Scientist: The target is an FCP1 homology domain-containing protein from Dikarya. Its site consists mainly of helices and loops near the C-terminus, and the binder is a 94-residue miniprotein.

Target: MVEVILNGRSMLYHVYKRPFVDYFLRKVSGWYTLVIFTASMQEYADPVIDWLDGGRGLFSRRFFRESCTQQQGGSYSKDLALVDEDLRRICLIDNSPISYSNHPANGIPIEGWISDPSDEALLDLLPVLDSLRFATDVRRILGIRGF

Starting binder: SLEDYVKRFSEGLLKFLLRIYAEERLGITDDYTLELVKVERRRVGDGVEYRFVYAAKDDDGNEIASFRVRVYFRRDDDDELEIVEMRVDAKRKR

Backbone model:
Amino acid sequence: MVEVILNGRSMLYHVYKRPFVDYFLRKVSGWYTLVIFTASMQEYADPVIDWLDGGRGLFSRRFFRESCTQQQGGSYSKDLALVDEDLRRICLIDNSPISYSNHPANGIPIEGWISDPSDEALLDLLPVLDSLRFATDVRRILGIRGF
Amino acid sequence: SLEDYVKRFSEGLLKFLLRIYAEERLGITDDYTLELVKVERRRVGDGVEYRFVYAAKDDDGNEIASFRVRVYFRRDDDDELEIVEMRVDAKRKR
């Protein structure tokens, strides 16, 4: 459980880790500068991010809902130009294609997860991310997906 | 070595992208496996062009699509490996 304080009151939230997330973060932190970009409110997200981080300092920056653009239908897009003007070496792993709709060639899809303990999606991304480190422009590689 | 990297690239990133391509561009939603059929390489300018042929095969071993992929690799000024460009030519068989 993770404690969240809202308006001076403590709330406890039941939070689950996706399988292999700790291993995934350890591996990719040696390959990439890690950034959190979430459509959640900072008050909810920060305690969860701190819990995942475990005092390791894994995440160089955090962006929250106020940095997202709300689309028709209530979904949020994430403007990757806020992270860096040079999009050649940025990728966004997200379960919603709308999240990277402003920069479709920078998105890496992942299936959403709630509780399946047999999920291996993060492990499956490690070879992808390892190879992608050497792309001069990730968009020329990821962009072959079509749209 | 470049050859070792290209093997990991083809088994990891390339297959990942081809599965997305198959679903999004070819409309393939059935189960299949991706089989590497052919790899060729040639020197081009300051780098190496690799050509991959993959077959998507259903559970009965029938080819349902083919992918011809060209990837250009080179080294930068610091002798670091670069993936410069990738192109895919795909054909759905059914």

Colleague: All structures and binding effects here are computed, not measured. Residues we name above 100 are the target's; the others are the binder's.

Scientist: In binder helix 1, Tyr5 touches target Ser131 and Phe134, and Leu17 touches Ile141, Leu142, Ile144 and Arg145. In strand 4, Leu81 grazes Phe134, and Met86 meets Ile141 and Ile144. Is Y5L/L17A/L81T/M86W enhancing, neutral or detrimental for affinity?

Colleague: Severely detrimental, by prediction. No reliable pose emerges. Alanine may leave a cavity and tryptophan may crowd the site, but their effects can't be separated.

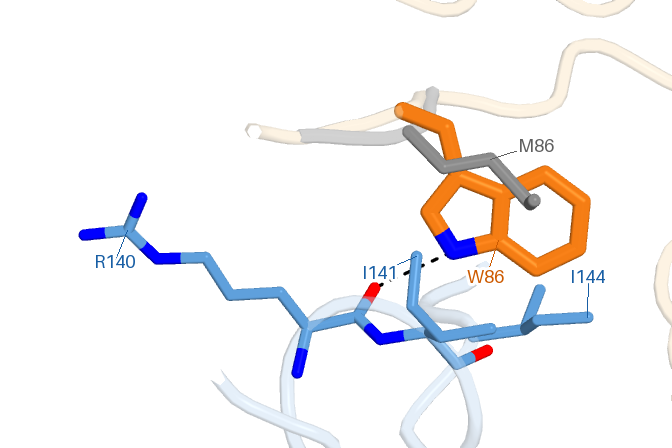
M86W near target Ile141 and Ile144, with the old side chain gray, the new orange and target residues blue. In every panel, a dashed line is a polar contact in that particular model; some don't hold up in repeat predictions, and the text doesn't count them.

Scientist: Phe16 in helix 1 rests against target Ile108, Pro109, Leu125 and Val128. Arg25 touches Arg145 and Gly146, and Glu85 grazes Ile141. Is binding increased, decreased or unchanged by F16D/L17I/R25K/E85K?

Colleague: Predicted binding is greatly decreased, and the binder's placement is uncertain. Putting a charge against that hydrophobic patch is one plausible cause.

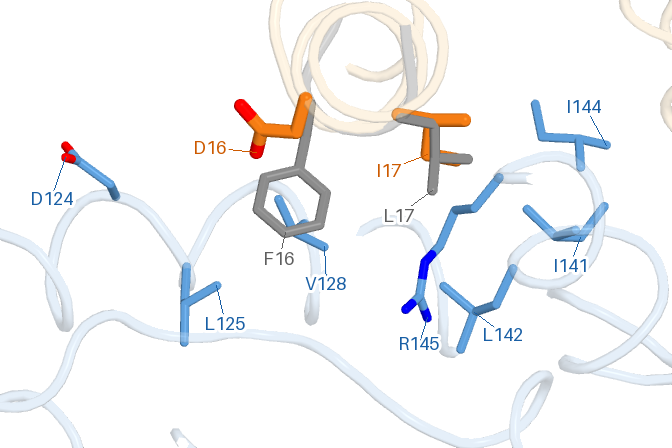
L17I and F16D, overlaid on the earlier pose, near target Leu125, Val128 and Ile141.

Scientist: Binder Arg8 grazes Asp130 and Ser131, Ile20 touches Pro109 and Arg145, and Glu82 touches Thr136. Ile83 contacts Phe134 and Ile141 and pairs its backbone with Phe134 and Thr136. Does R8H/I20E/E82T/I83F strengthen or weaken the complex?

Colleague: It is predicted to weaken it greatly, leaving no trustworthy pose. Charge at position 20 or bulk at 83 could disrupt the packing.

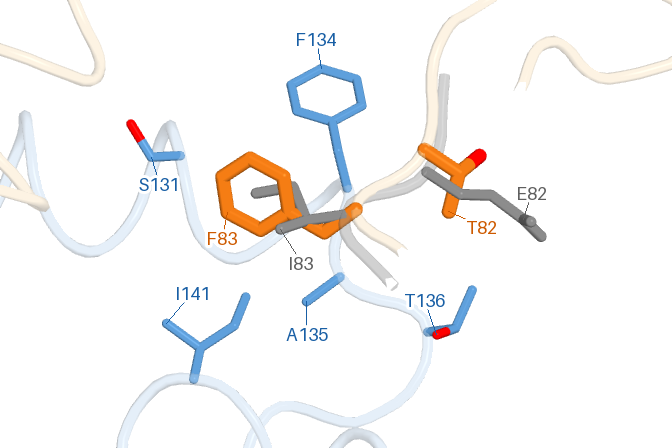
I83F and E82T near target Phe134, Thr136 and Ile141.

Scientist: Still on the starting design, Glu85 in strand 4 only skims target Ile141. How would you classify E85D?

Colleague: Strongly enhancing for predicted affinity, so this becomes the working design. Asp85 forms salt bridges with Arg140 and Arg145. The shorter side chain probably positions its carboxylate better, outweighing some lost helix contacts and binder Arg87's new proximity to those arginines.

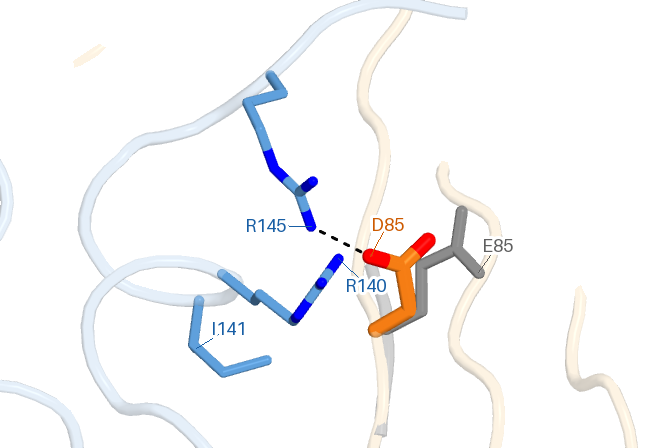
E85D near target Arg140, Ile141 and Arg145.

Scientist: Binder Tyr21 and Val88 touch Ile144, and Val88 pairs backbones with Arg145. Arg87 lies along Arg145, Gly146 and Phe147, and Asp89 touches Phe147. What does Y21F/R87E/V88I/D89E do to binding?

Colleague: Computed binding falls sharply. Phe21 and Ile88 still reach Ile144, but neither glutamate holds the target, suggesting that strand 4 loosens from the target's tail.

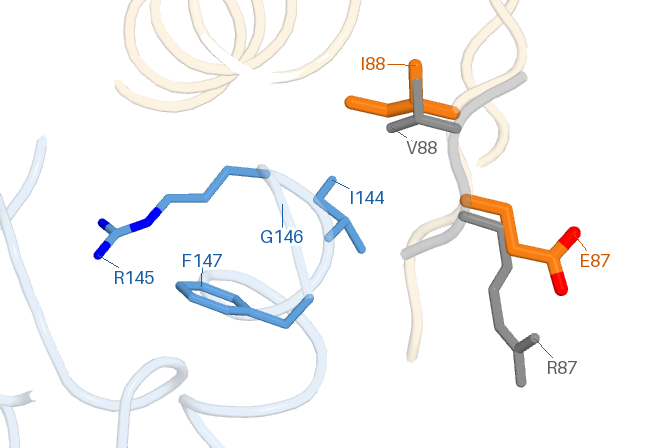
V88I and R87E near target Ile144, Arg145 and Phe147.

Scientist: In strand 3, Arg68 grazes target Phe147 and Arg70 rests on it. Phe16 covers its hydrophobic patch, and Tyr21 meets Ile144. Does F16L/Y21H/R68Q/R70K strengthen or weaken the complex?

Colleague: It greatly weakens the modelled complex. The pose shifts, Leu16 only brushes Val128, and both strand 3 residues lose Phe147, although His21 hydrogen-bonds to Ile144's backbone. Leucine may be too small for the patch.

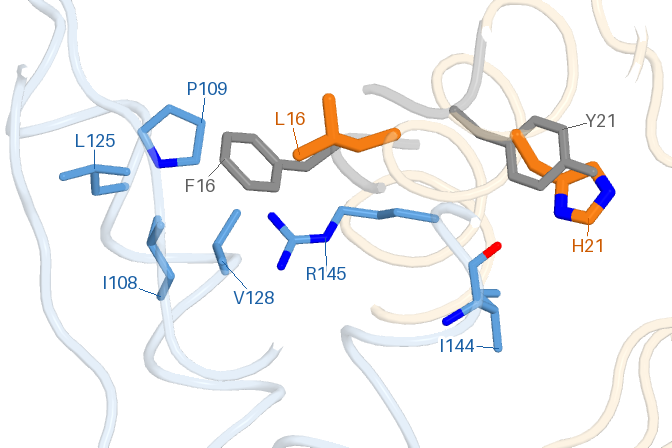
F16L and Y21H near target Pro109, Val128 and Ile144.

Scientist: Leu36 in strand 1 has no stable target contact. Is L36K enhancing, neutral or detrimental?

Colleague: Detrimental, in the prediction. Lys36 makes no stable contact either, while Val88 loses its backbone bond to Arg145. The effect is presumably indirect; the contacts don't show how it arises.

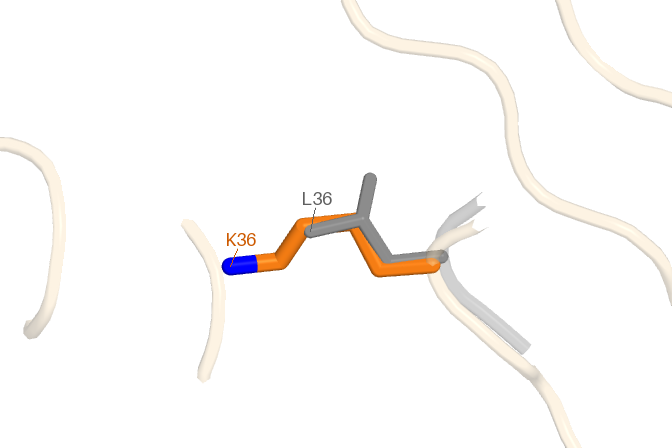
L36K, with no target residue near enough to draw.

Scientist: Phe9 in helix 1 brushes target Ser131. Does F9Y increase binding, decrease it or leave it unchanged?

Colleague: Predicted binding decreases greatly. Tyr9 hydrogen-bonds to Asp130, but Tyr5 loses Ser131 and Ile83 loses a hydrogen bond to Thr136. Accommodating the hydroxyl alongside Tyr5 may cost more than it gains.

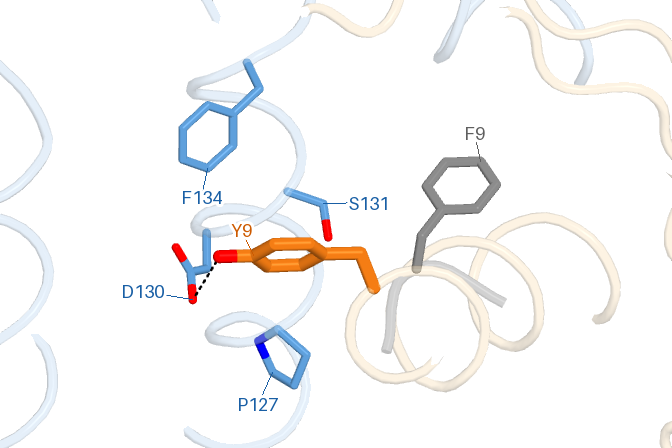
F9Y near target Asp130, Ser131 and Phe134.

Scientist: Binder Arg87 hydrogen-bonds to Gly146's backbone but sits near the like charges of Arg140 and Arg145. Does R87F strengthen or weaken the complex?

Colleague: Neither, by prediction, so Arg87 stays. Phe87 finds no lasting contact, and Val88's backbone bond is lost. Relief from repulsion may offset those losses.

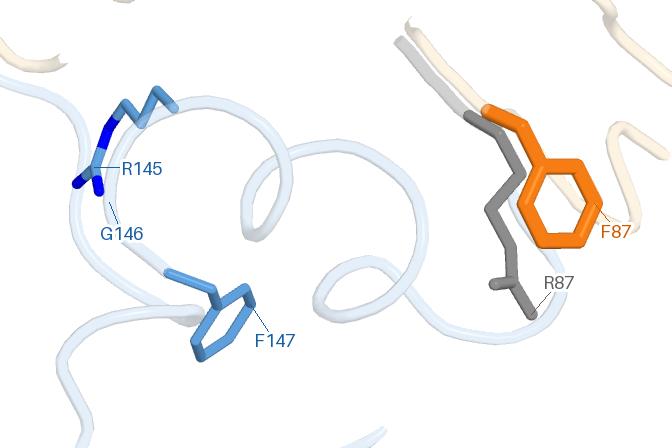
R87F near target Arg145, Gly146 and Phe147.

Scientist: Leu17 touches target Ile141, Leu142 and Ile144. In strand 4, Glu80 has no steady contact, while Arg87 and Asp89 lie on the tail. How does L17V/E80Q/R87F/D89K affect affinity?

Colleague: It enhances predicted affinity, and this mutant becomes the working design. Phe87 now lies against Arg145, Gly146 and Phe147, Lys89 touches Phe147, Val17 keeps only Ile144, and Gln80 stays free. The ring may supply packing without repulsion, but R87F alone is neutral, so the accompanying changes seem to matter.

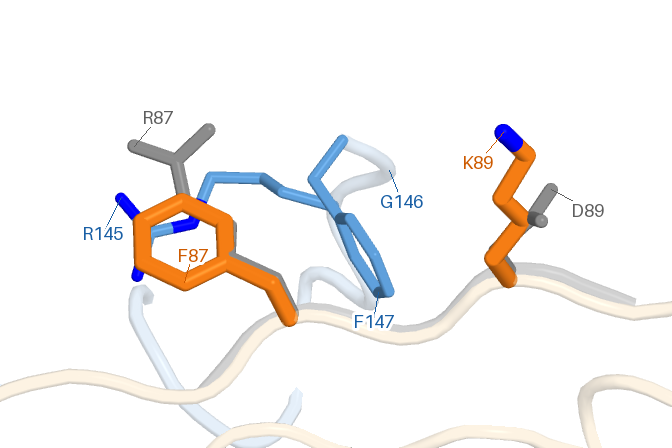
R87F and D89K near target Arg145, Gly146 and Phe147.

Scientist: Tyr5 hydrogen-bonds to the backbone of target Ser131, a residue Arg8 and Phe9 graze, and Arg70 touches Phe147. Is binding increased, decreased or unchanged by Y5F/R8K/F9Y/R70Q?

Colleague: Essentially unchanged, as computed, so these aren't kept. Phe5 retains Phe134, Gln70 retains Phe147, and Lys8 is free. Tyr9 contacts Asp130, Ser131 and Phe134, perhaps taking over from Tyr5, which could explain why it is tolerated here.

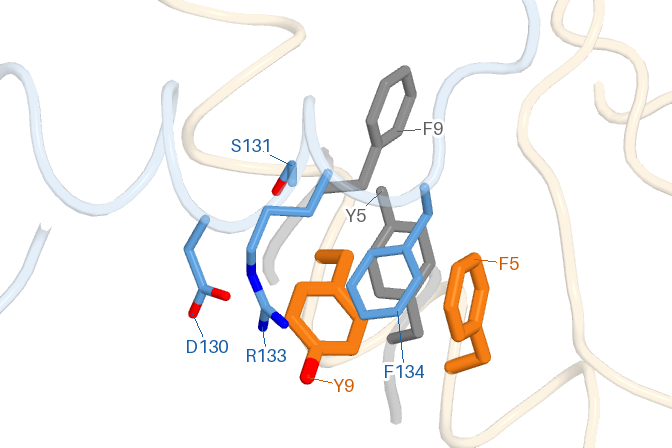
F9Y and Y5F near target Asp130, Ser131 and Phe134.

Scientist: Tyr21 meets target Ile144, Arg70 meets Phe147, Leu81 skims Phe134, and loop residue Asp78 has no steady partner. Does Y21F/R70K/D78N/L81P strengthen or weaken the complex?

Colleague: It is expected to do neither, and the working design stands. Phe21 and Lys70 keep those partners, Pro81 rests on Phe134, and Asn78 stays free. Tyr21's hydroxyl looks dispensable here.

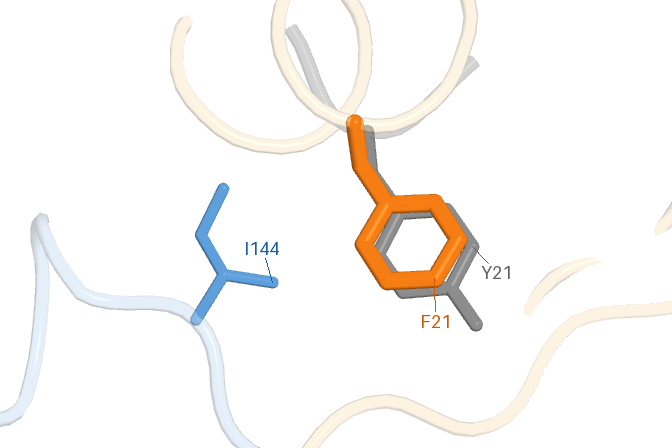
Y21F beside target Ile144.

Scientist: Gly12 in helix 1 grazes target Pro127 and Val128, Asp85 bridges Arg140 and Arg145, and Phe87 and Lys89 cover the tail. Is G12D/D85K/F87Y/K89R enhancing, neutral or detrimental?

Colleague: Highly detrimental to predicted affinity. Asp12 touches Pro127, but positions 85, 87 and 89 all disengage. Repulsion between Lys85 and the target's arginines probably contributes.

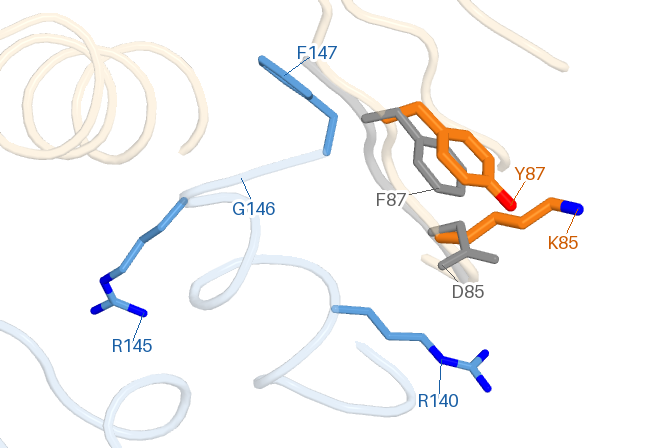
F87Y and D85K near target Arg140, Arg145 and Phe147.

Scientist: F16Y/R68K/R70K/D85Y alters Phe16 on the hydrophobic patch, the binder arginines by Phe147, and the salt-bridging Asp85. Does binding rise, fall or hold?

Colleague: Modelled binding falls steeply. Tyr16 keeps only Val128, and the other new residues lose contact. Both the missing negative charge and a hydroxyl on a nonpolar patch could be responsible.

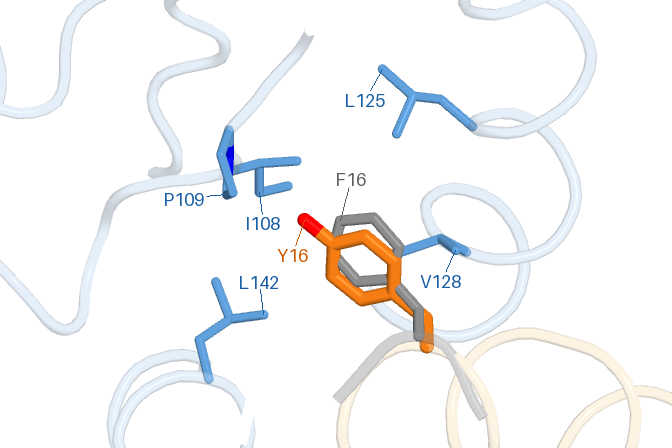
F16Y near target Ile108, Pro109, Leu125 and Val128.

Scientist: Met86 in strand 4 rests on target Ile141. Does M86Q strengthen or weaken the complex?

Colleague: It is predicted to weaken it greatly. Gln86 still touches Ile141 and hydrogen-bonds to Arg140's backbone, while Phe87 loses Gly146. Stripping water from the amide likely costs more than that bond repays.

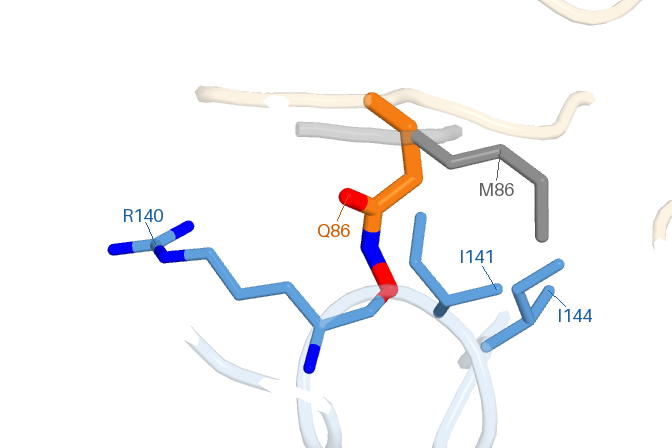
M86Q near target Arg140, Ile141 and Ile144.

Scientist: Which design is best overall?

Colleague: The one carrying L17V/E80Q/E85D/R87F/D89K, with a confidently modelled interface and far better predicted binding than the start.

Final binder: SLEDYVKRFSEGLLKFVLRIYAEERLGITDDYTLELVKVERRRVGDGVEYRFVYAAKDDDGNEIASFRVRVYFRRDDDDQLEIVDMFVKAKRKR

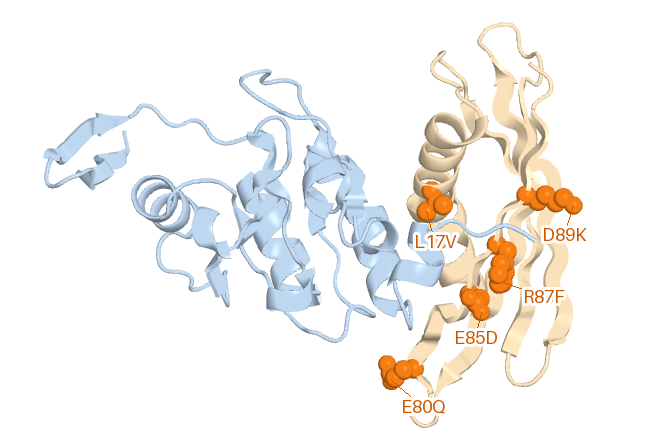
The final complex, with the target pale blue, the binder pale orange and side chains that differ from the start as orange spheres.

Scientist: What does this target want from a binder?

Colleague: The predictions favor a hydrophobic helix face beside a strand that pairs with the target's backbone through Ile83 and Val88. On the helix, Phe16 covers the patch around Pro109 and Val128, supported by Leu13, Val17 and Ile20, with aromatic rings at 5 and 21. On the strand, the clearest preferences are aspartate at 85, facing Arg140 and Arg145, and nonpolar methionine at 86, against Ile141. Phe87 and Lys89 suit the target's tail, though that evidence comes from a combined mutant.

They disfavor glutamine at 86, lysine at 36 and tyrosine at 9 alongside Tyr5. Combined mutants also argue against replacing Phe16 or removing the charge at 85. A new hydrogen bond is no assurance of better predicted binding when existing packing suffers.